User: The target is an LTXXQ motif family protein from Victivallis, possibly just one domain of it, and the binder is a 63-residue minibinder.

Target: MKKWLLLIAFCCAGLIPAGAEEPEDVPPPPPPLKSEKERRTSFAIWRAFSSLPEKERREMVKLQRTDPEKFRKVMTEKGEALLKADRDRLIELRSMVAEYISTADSDRREELYKKIEANVRFDYFKRLEENRRHLEEMKRRARGLEAELNKREKNAEAAIKARIDAILRGDPDPEAPRPHPRRKK

Starting binder: SEEKEYYLERAKDLNDDEIKDLIFEAFGFPGISKEDFKEFAEESIEDKLFESPREFLEFILNL

Structure prediction before any mutation:
Amino acid sequence: MKKWLLLIAFCCAGLIPAGAEEPEDVPPPPPPLKSEKERRTSFAIWRAFSSLPEKERREMVKLQRTDPEKFRKVMTEKGEALLKADRDRLIELRSMVAEYISTADSDRREELYKKIEANVRFDYFKRLEENRRHLEEMKRRARGLEAELNKREKNAEAAIKARIDAILRGDPDPEAPRPHPRRKK
Amino acid sequence: SEEKEYYLERAKDLNDDEIKDLIFEAFGFPGISKEDFKEFAEESIEDKLFESPREFLEFILNL
Repeated sequence: MKKWLLLIAFCCAGLIPAGAEEPEDVPPPPPPLKSEKERRTSFAIWRAFSSLPEKERREMVKLQRTDPEKFRKVMTEKGEALLKADRDRLIELRSMVAEYISTADSDRREELYKKIEANVRFDYFKRLEENRRHLEEMKRRARGLEAELNKREKNAEAAIKARIDAILRGDPDPEAPRPHPRRKK
Repeated sequence: SEEKEYYLERAKDLNDDEIKDLIFEAFGFPGISKEDFKEFAEESIEDKLFESPREFLEFILNL
């Protein structure tokens, strides 16, 4: 149980770059790789951007178009703060676990257990909230898809006629199946 | 940059689904699985945060 608590805390934190997470899809793209510093900055920006509510994400997309330097500054600062908070929580957890394992005082062990539980509980409910947000997005997508299907059903006869007419004229088929990826000559 | 130009040229003749595949082939962040990144990208496009997968590609290339 205790060693599983350690594993759960690391997995739940999501902060540890898995050393085994190297890309399995080789070869990598031909262009030069970004520097390590540039990749860290891009990751901080992505972390900050992906943490925002939908309305704020829309505002940041507009900001990137109109003032890209300000976008990068704001998102880098926010992203670095989020990454630091995550890292600090992991360091605190490791420290508490190390003391828990090494202490013989039952009162101190009970106190440490409660602190460890609070740390793990915070991370668990943070992830649960993210999952609930995804569920609400999925519900929105399902309603949007239903509306789109109803629209397609309503317009079906016109779409069928338009496609038949295009085919018979020799024009490009407006609903042609997705072609194979572009091939070299 | 060279990277941006390279991917925009590869995307020039691709349809939306092919551009999604390109995004998922070419990009990843430390600590994020390709599946989680794909899910985020699909949600962003479906929610009209970006008008198209090509617009998402341009956004990501400028990070």

Where do they meet?

Reply: Mainly on a helical surface of the target, where W46, F49, V61 and F71 lie among charged residues such as R58, R65 and R141. A proline-rich target loop around P31 borders it. All structures and binding effects here are computed, judgments of predicted interfaces rather than measurements. Each variant is compared with the template, the best design so far.

User: Binder D47 sits near the like-charged target E54 and makes a backbone hydrogen bond with R58. Binder L49 rests on target F49, R57, R58 and V61. What do D47N and L49G do?

Reply: The modelled interface deteriorates, and no reliable pose emerges. Glycine removes a well-packed side chain, a plausible cause, though D47N may contribute.

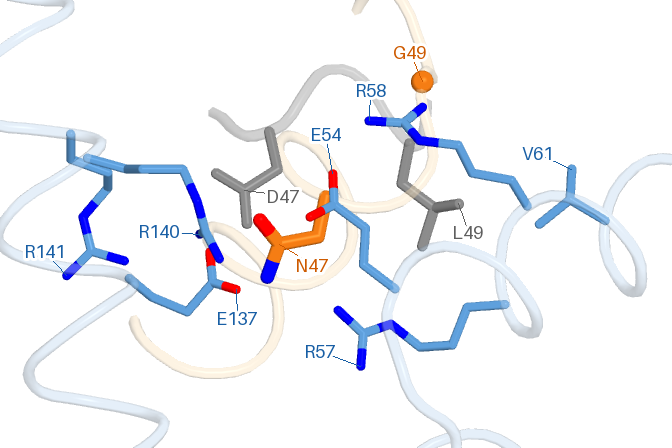
D47N and L49G overlaid on the template pose near target E54, R57, R58 and V61, with old side chains gray, new ones orange and target residues blue. Here and below, any dashes link polar atoms that lie close in one sampled model; only those that persist from model to model count as bonds in the text.

User: What about Y7I with E43Y? Y7 grazes target P31, and E43 forms a salt bridge with target R141.

Reply: Predicted binding holds level, so the template stays. The pose shifts, I7 has no lasting contact, and Y43 lies against R141. That salt bridge seems dispensable here.

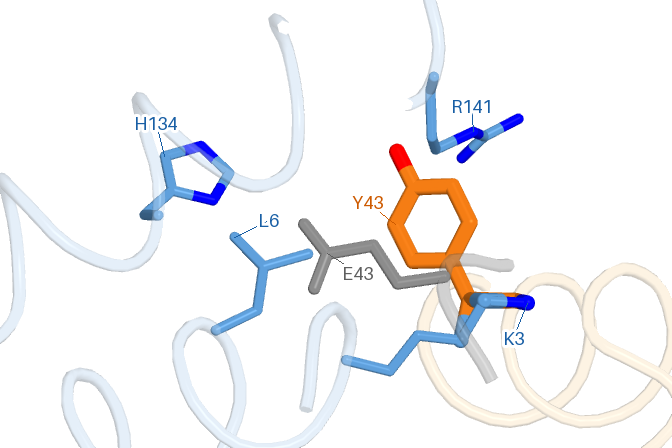
E43Y with target H134 and R141.

User: A26 has no lasting target contact, while F59, in helix 4, nestles against target F49, Q64 and F71. How do A26G and F59A fare?

Reply: They are predicted to diminish binding, leaving the pose uncertain. Alanine probably leaves a hydrophobic gap, although glycine could also loosen helix 2.

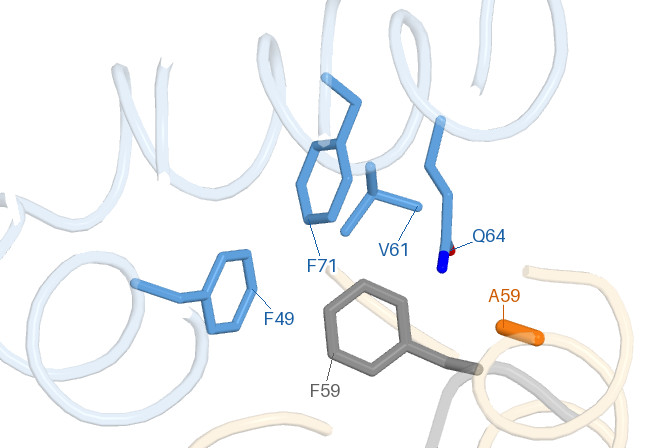
F59A overlaid on the template pose, with target F49, V61, Q64 and F71.

User: And F29A with K48G? Loop residue F29 covers target S42, F43 and W46, and K48 has a backbone hydrogen bond with target R58.

Reply: The modelled interface is about as good, and the template stands. A29 and G48 make little or no contact, but in a shifted pose binder F27 and F40 reach W46, perhaps compensating.

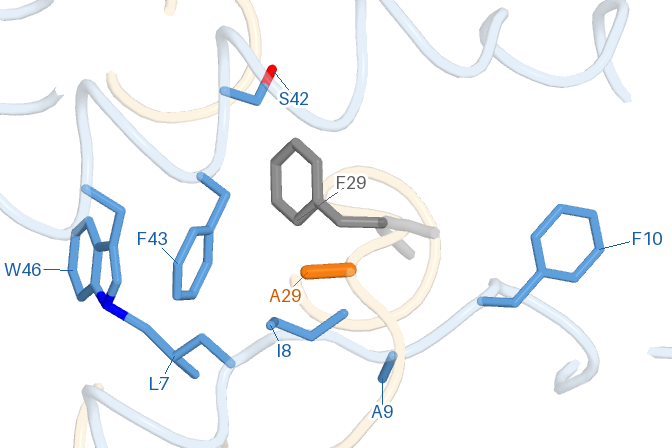
F29A with target L7, F10, S42, F43 and W46.

User: What if E9D, where the glutamate has no lasting contact, accompanies F29D, which replaces that same ring?

Reply: The modelled interface improves, making this the template. D9 stays clear of the target, D29 only brushes target F43, and binder F27 gains contact with W46. Position 29 apparently needs no ring, but neither change can be credited alone.

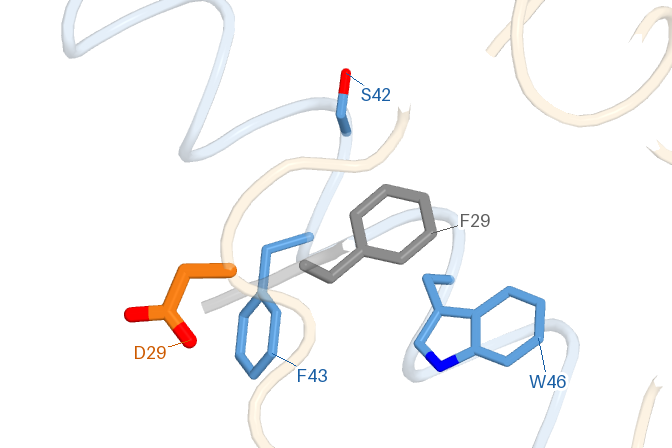
F29D with target S42, F43 and W46.

User: L14, in a loop, keeps no hold on the target. Does L14F matter?

Reply: Predicted binding is essentially unchanged, and the change is dropped. F14 finds no partner either.

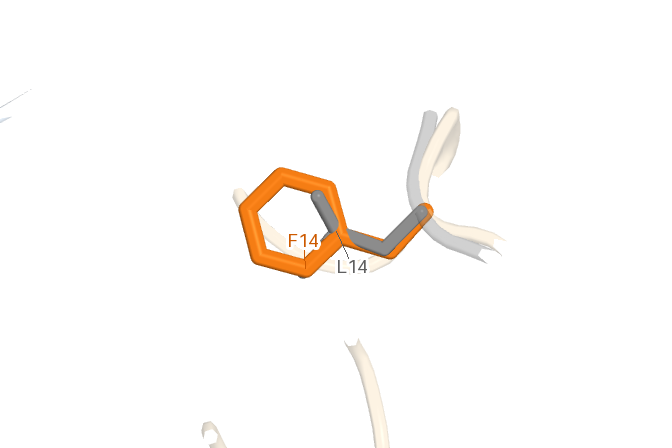
L14F, with the old binder overlaid on the new pose and no target residue nearby.

User: E3 grazes target K34, and F27, in helix 2, now leans on target W46. What comes of E3R and F27L?

Reply: Together they are predicted to boost binding, and both carry forward. The pose shifts, R3 lies along target P31 and K34, and L27 retains W46. Arginine's long side chain may pack well enough to offset the like charge of K34, though its share is unknown.

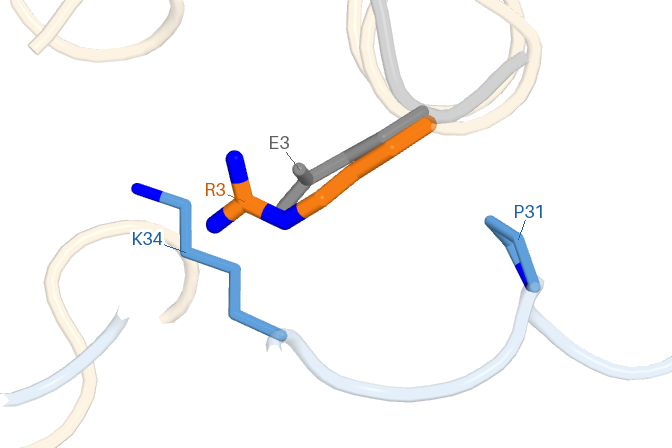
E3R with target P31 and K34.

User: How about K4A and P30D? K4 has no regular partner, while binder P30 sits against target W46.

Reply: The modelled interface deteriorates. D30 forms a salt bridge with target K34, but the pose moves, parting binder L27 from W46 and binder D47 from R141. The new charge pair probably cannot repay those losses, though K4A is not separately tested.

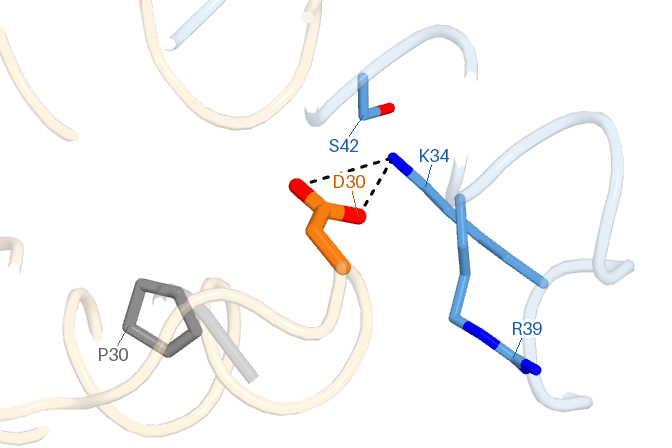
P30D with target K34, R39 and S42, the old binder overlaid on the new pose.

User: F59 contacts target F49, V61, Q64 and F71. L63 touches target I45 and F71, with a backbone hydrogen bond to R72. What happens with F59Y and L63V?

Reply: They are predicted to diminish binding sharply, with no dependable pose. A hydroxyl may fit poorly in this largely nonpolar patch, and valine may be too short.

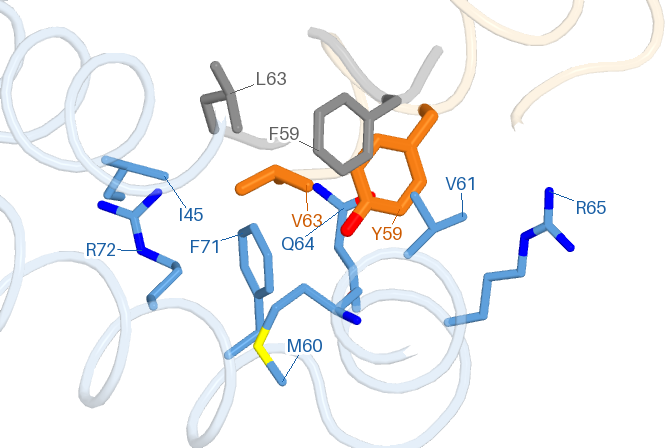
F59Y and L63V overlaid on the template pose, with target I45, V61, Q64, F71 and R72.

User: F37, in helix 3, also meets target W46. What does F37L do?

Reply: This change improves the modelled interface and joins the template. L37 still touches W46, while binder P30 gains a backbone hydrogen bond with it, F40 reaches target F49, and E43 hydrogen-bonds to target H134. The smaller side chain may let its neighbours settle closer.

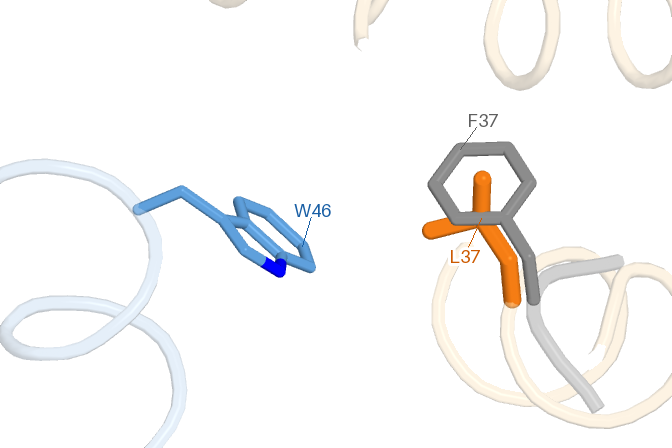
F37L with target W46.

User: Suppose E43D is paired with F59Y. E43 engages target H134 and R141, and F59 still occupies the patch by target F49 and F71.

Reply: The modelled interface deteriorates greatly, and the binder has no convincing placement. Both F59Y variants share this result, casting suspicion on the hydroxyl, but aspartate's shorter reach could also matter.

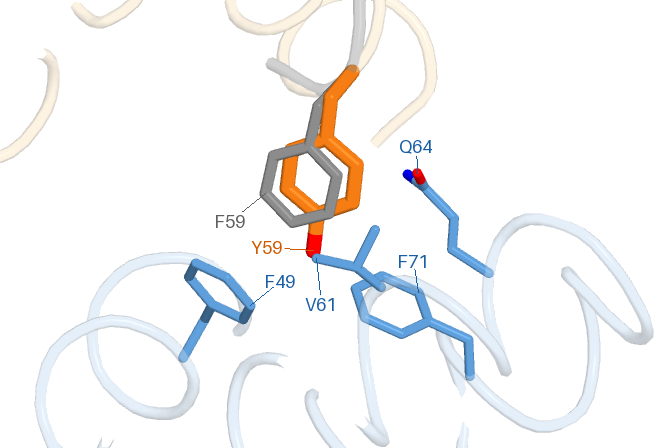
F59Y overlaid on the template pose, with target F49, V61, Q64 and F71.

User: Loop residue G28 makes no sustained contact. What about G28D?

Reply: It leaves predicted binding about level and is not kept. D28 merely skims target K34 and R39, and the shifted pose loses binder E43's hydrogen bond to target H134.

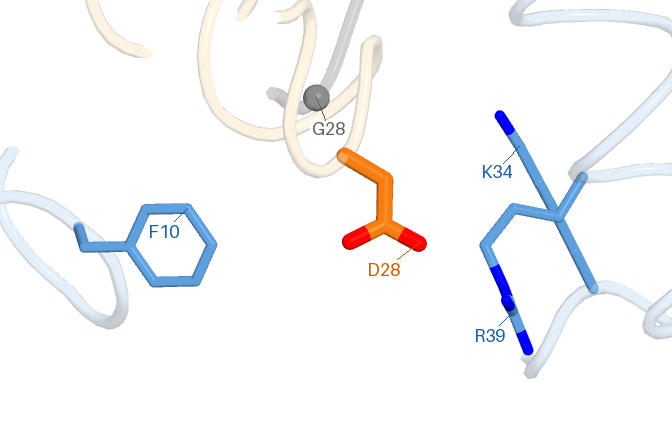
G28D with target F10, K34 and R39.

User: How do E43R and F56Y fare? E43 has its partners H134 and R141, and F56, in helix 4, presses on target W46.

Reply: They are predicted to diminish binding greatly. R43 keeps both partners and forms a salt bridge with target E137, but Y56 hardly reaches W46, and binder P30's hydrogen bond and I60's packing there disappear. Disruption around the tryptophan is a plausible cause, as is placing positive charge beside R141.

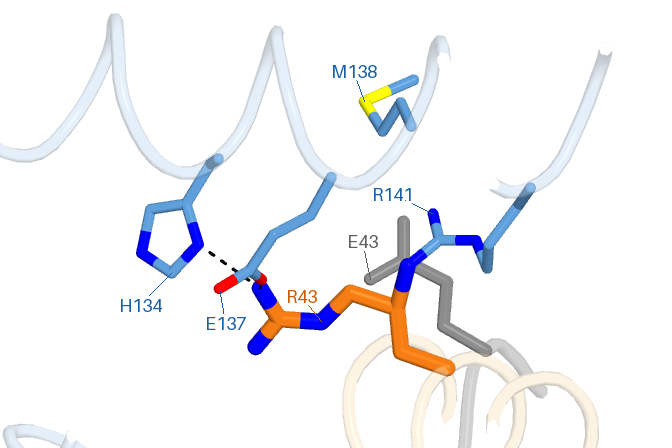
E43R with target H134, E137, M138 and R141.

User: And L63F, where the terminal leucine touches target I45 and F71?

Reply: The modelled interface improves, and this becomes the template. F63 keeps those contacts and the backbone hydrogen bond to target R72, and also reaches target S42 and W46. The larger ring probably fills the space between the helices more completely.

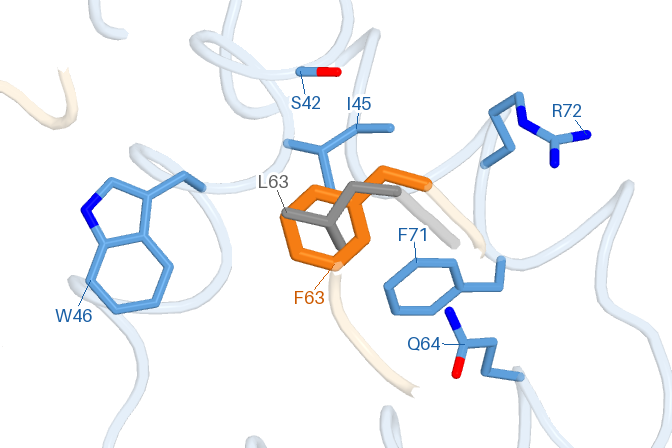
L63F with target S42, I45, W46, F71 and R72.

User: E55 forms a salt bridge with target R65. What does reversing its charge with E55R do?

Reply: Predicted binding barely moves, so the template remains. R55 lies against R65 despite their like charges, suggesting that this salt bridge contributes little.

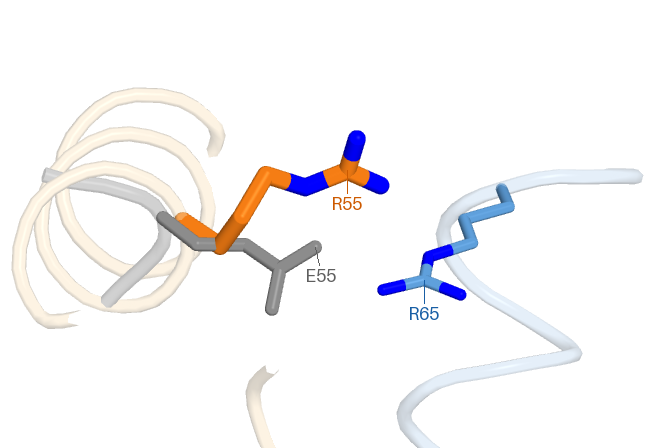
E55R with target R65.

User: Binder F50 rests on target V61, and F63 spans target I45, W46 and F71. What follows from F50M and F63L?

Reply: The modelled interface deteriorates severely, with no trustworthy pose. Restoring leucine presumably gives up the ring's gain. Yet the previous template has L63 and a defined pose, and differs from this variant only at position 50, which implicates F50M. Flexible methionine may support that loop less well.

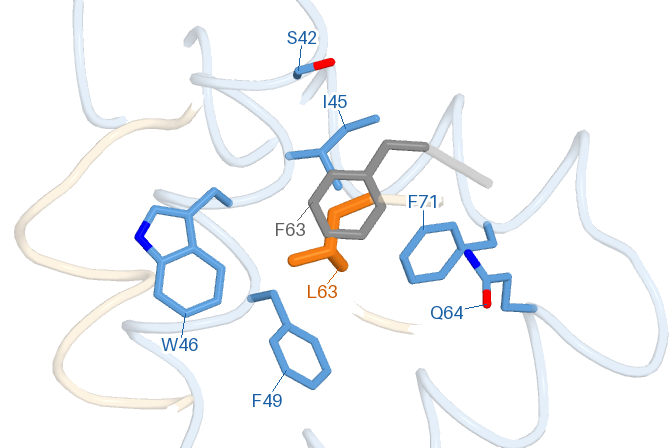
F63L overlaid on the template pose, with target S42, I45, W46 and F71.

User: What about E25I, where the glutamate grazes target P31, with F63A, replacing that same terminal ring?

Reply: The pair is predicted to diminish binding steeply. I25 makes no lasting contact, and A63 only brushes target I45, Q64, F71 and R72. Lost bulk at 63 is the likelier reason, though it is not isolated.

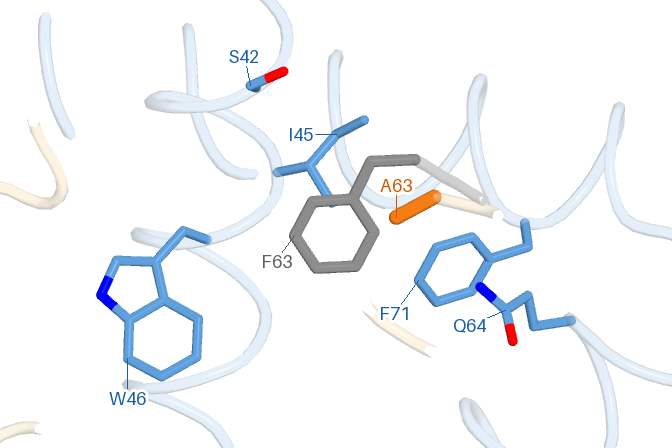
F63A with target S42, I45, W46, Q64 and F71.

User: Which design is best overall?

Reply: The one carrying E3R, E9D, F27L, F29D, F37L and L63F. Its modelled interface is far better than the starting one and is confidently predicted.

Final binder: SERKEYYLDRAKDLNDDEIKDLIFEALGDPGISKEDLKEFAEESIEDKLFESPREFLEFILNF

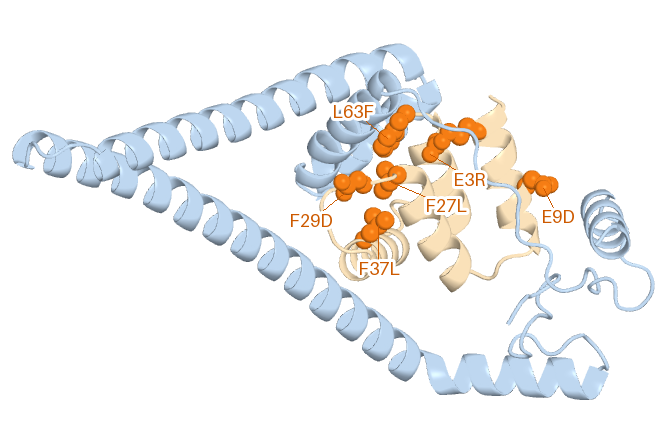
The final complex, with the target pale blue, the binder pale orange and side chains that differ from the start as orange spheres.

User: What does this target want from a binder?

Reply: The predictions favor nonpolar packing around target W46, supplied by binder L27, P30, L37, F40, F56 and F63. Size depends on position: leucine outdoes phenylalanine at 37, while the reverse holds at 63. They also favor F59 against target F49 and F71, and L49 and F50 against target V61.

Charge pairs appear secondary. The salt bridge from binder E55 is expendable, and position 43 accepts tyrosine in one variant, although glutamate, facing target H134 and R141, remains the safer choice. Positions 14 and 28 tolerate the changes tried, and 29 needs no ring.

The predictions argue against shrinking 49, 59 or 63, methionine at 50, tyrosine at 56 or 59, and aspartate at 30. Most of those warnings come from paired changes, so individual blame remains an inference.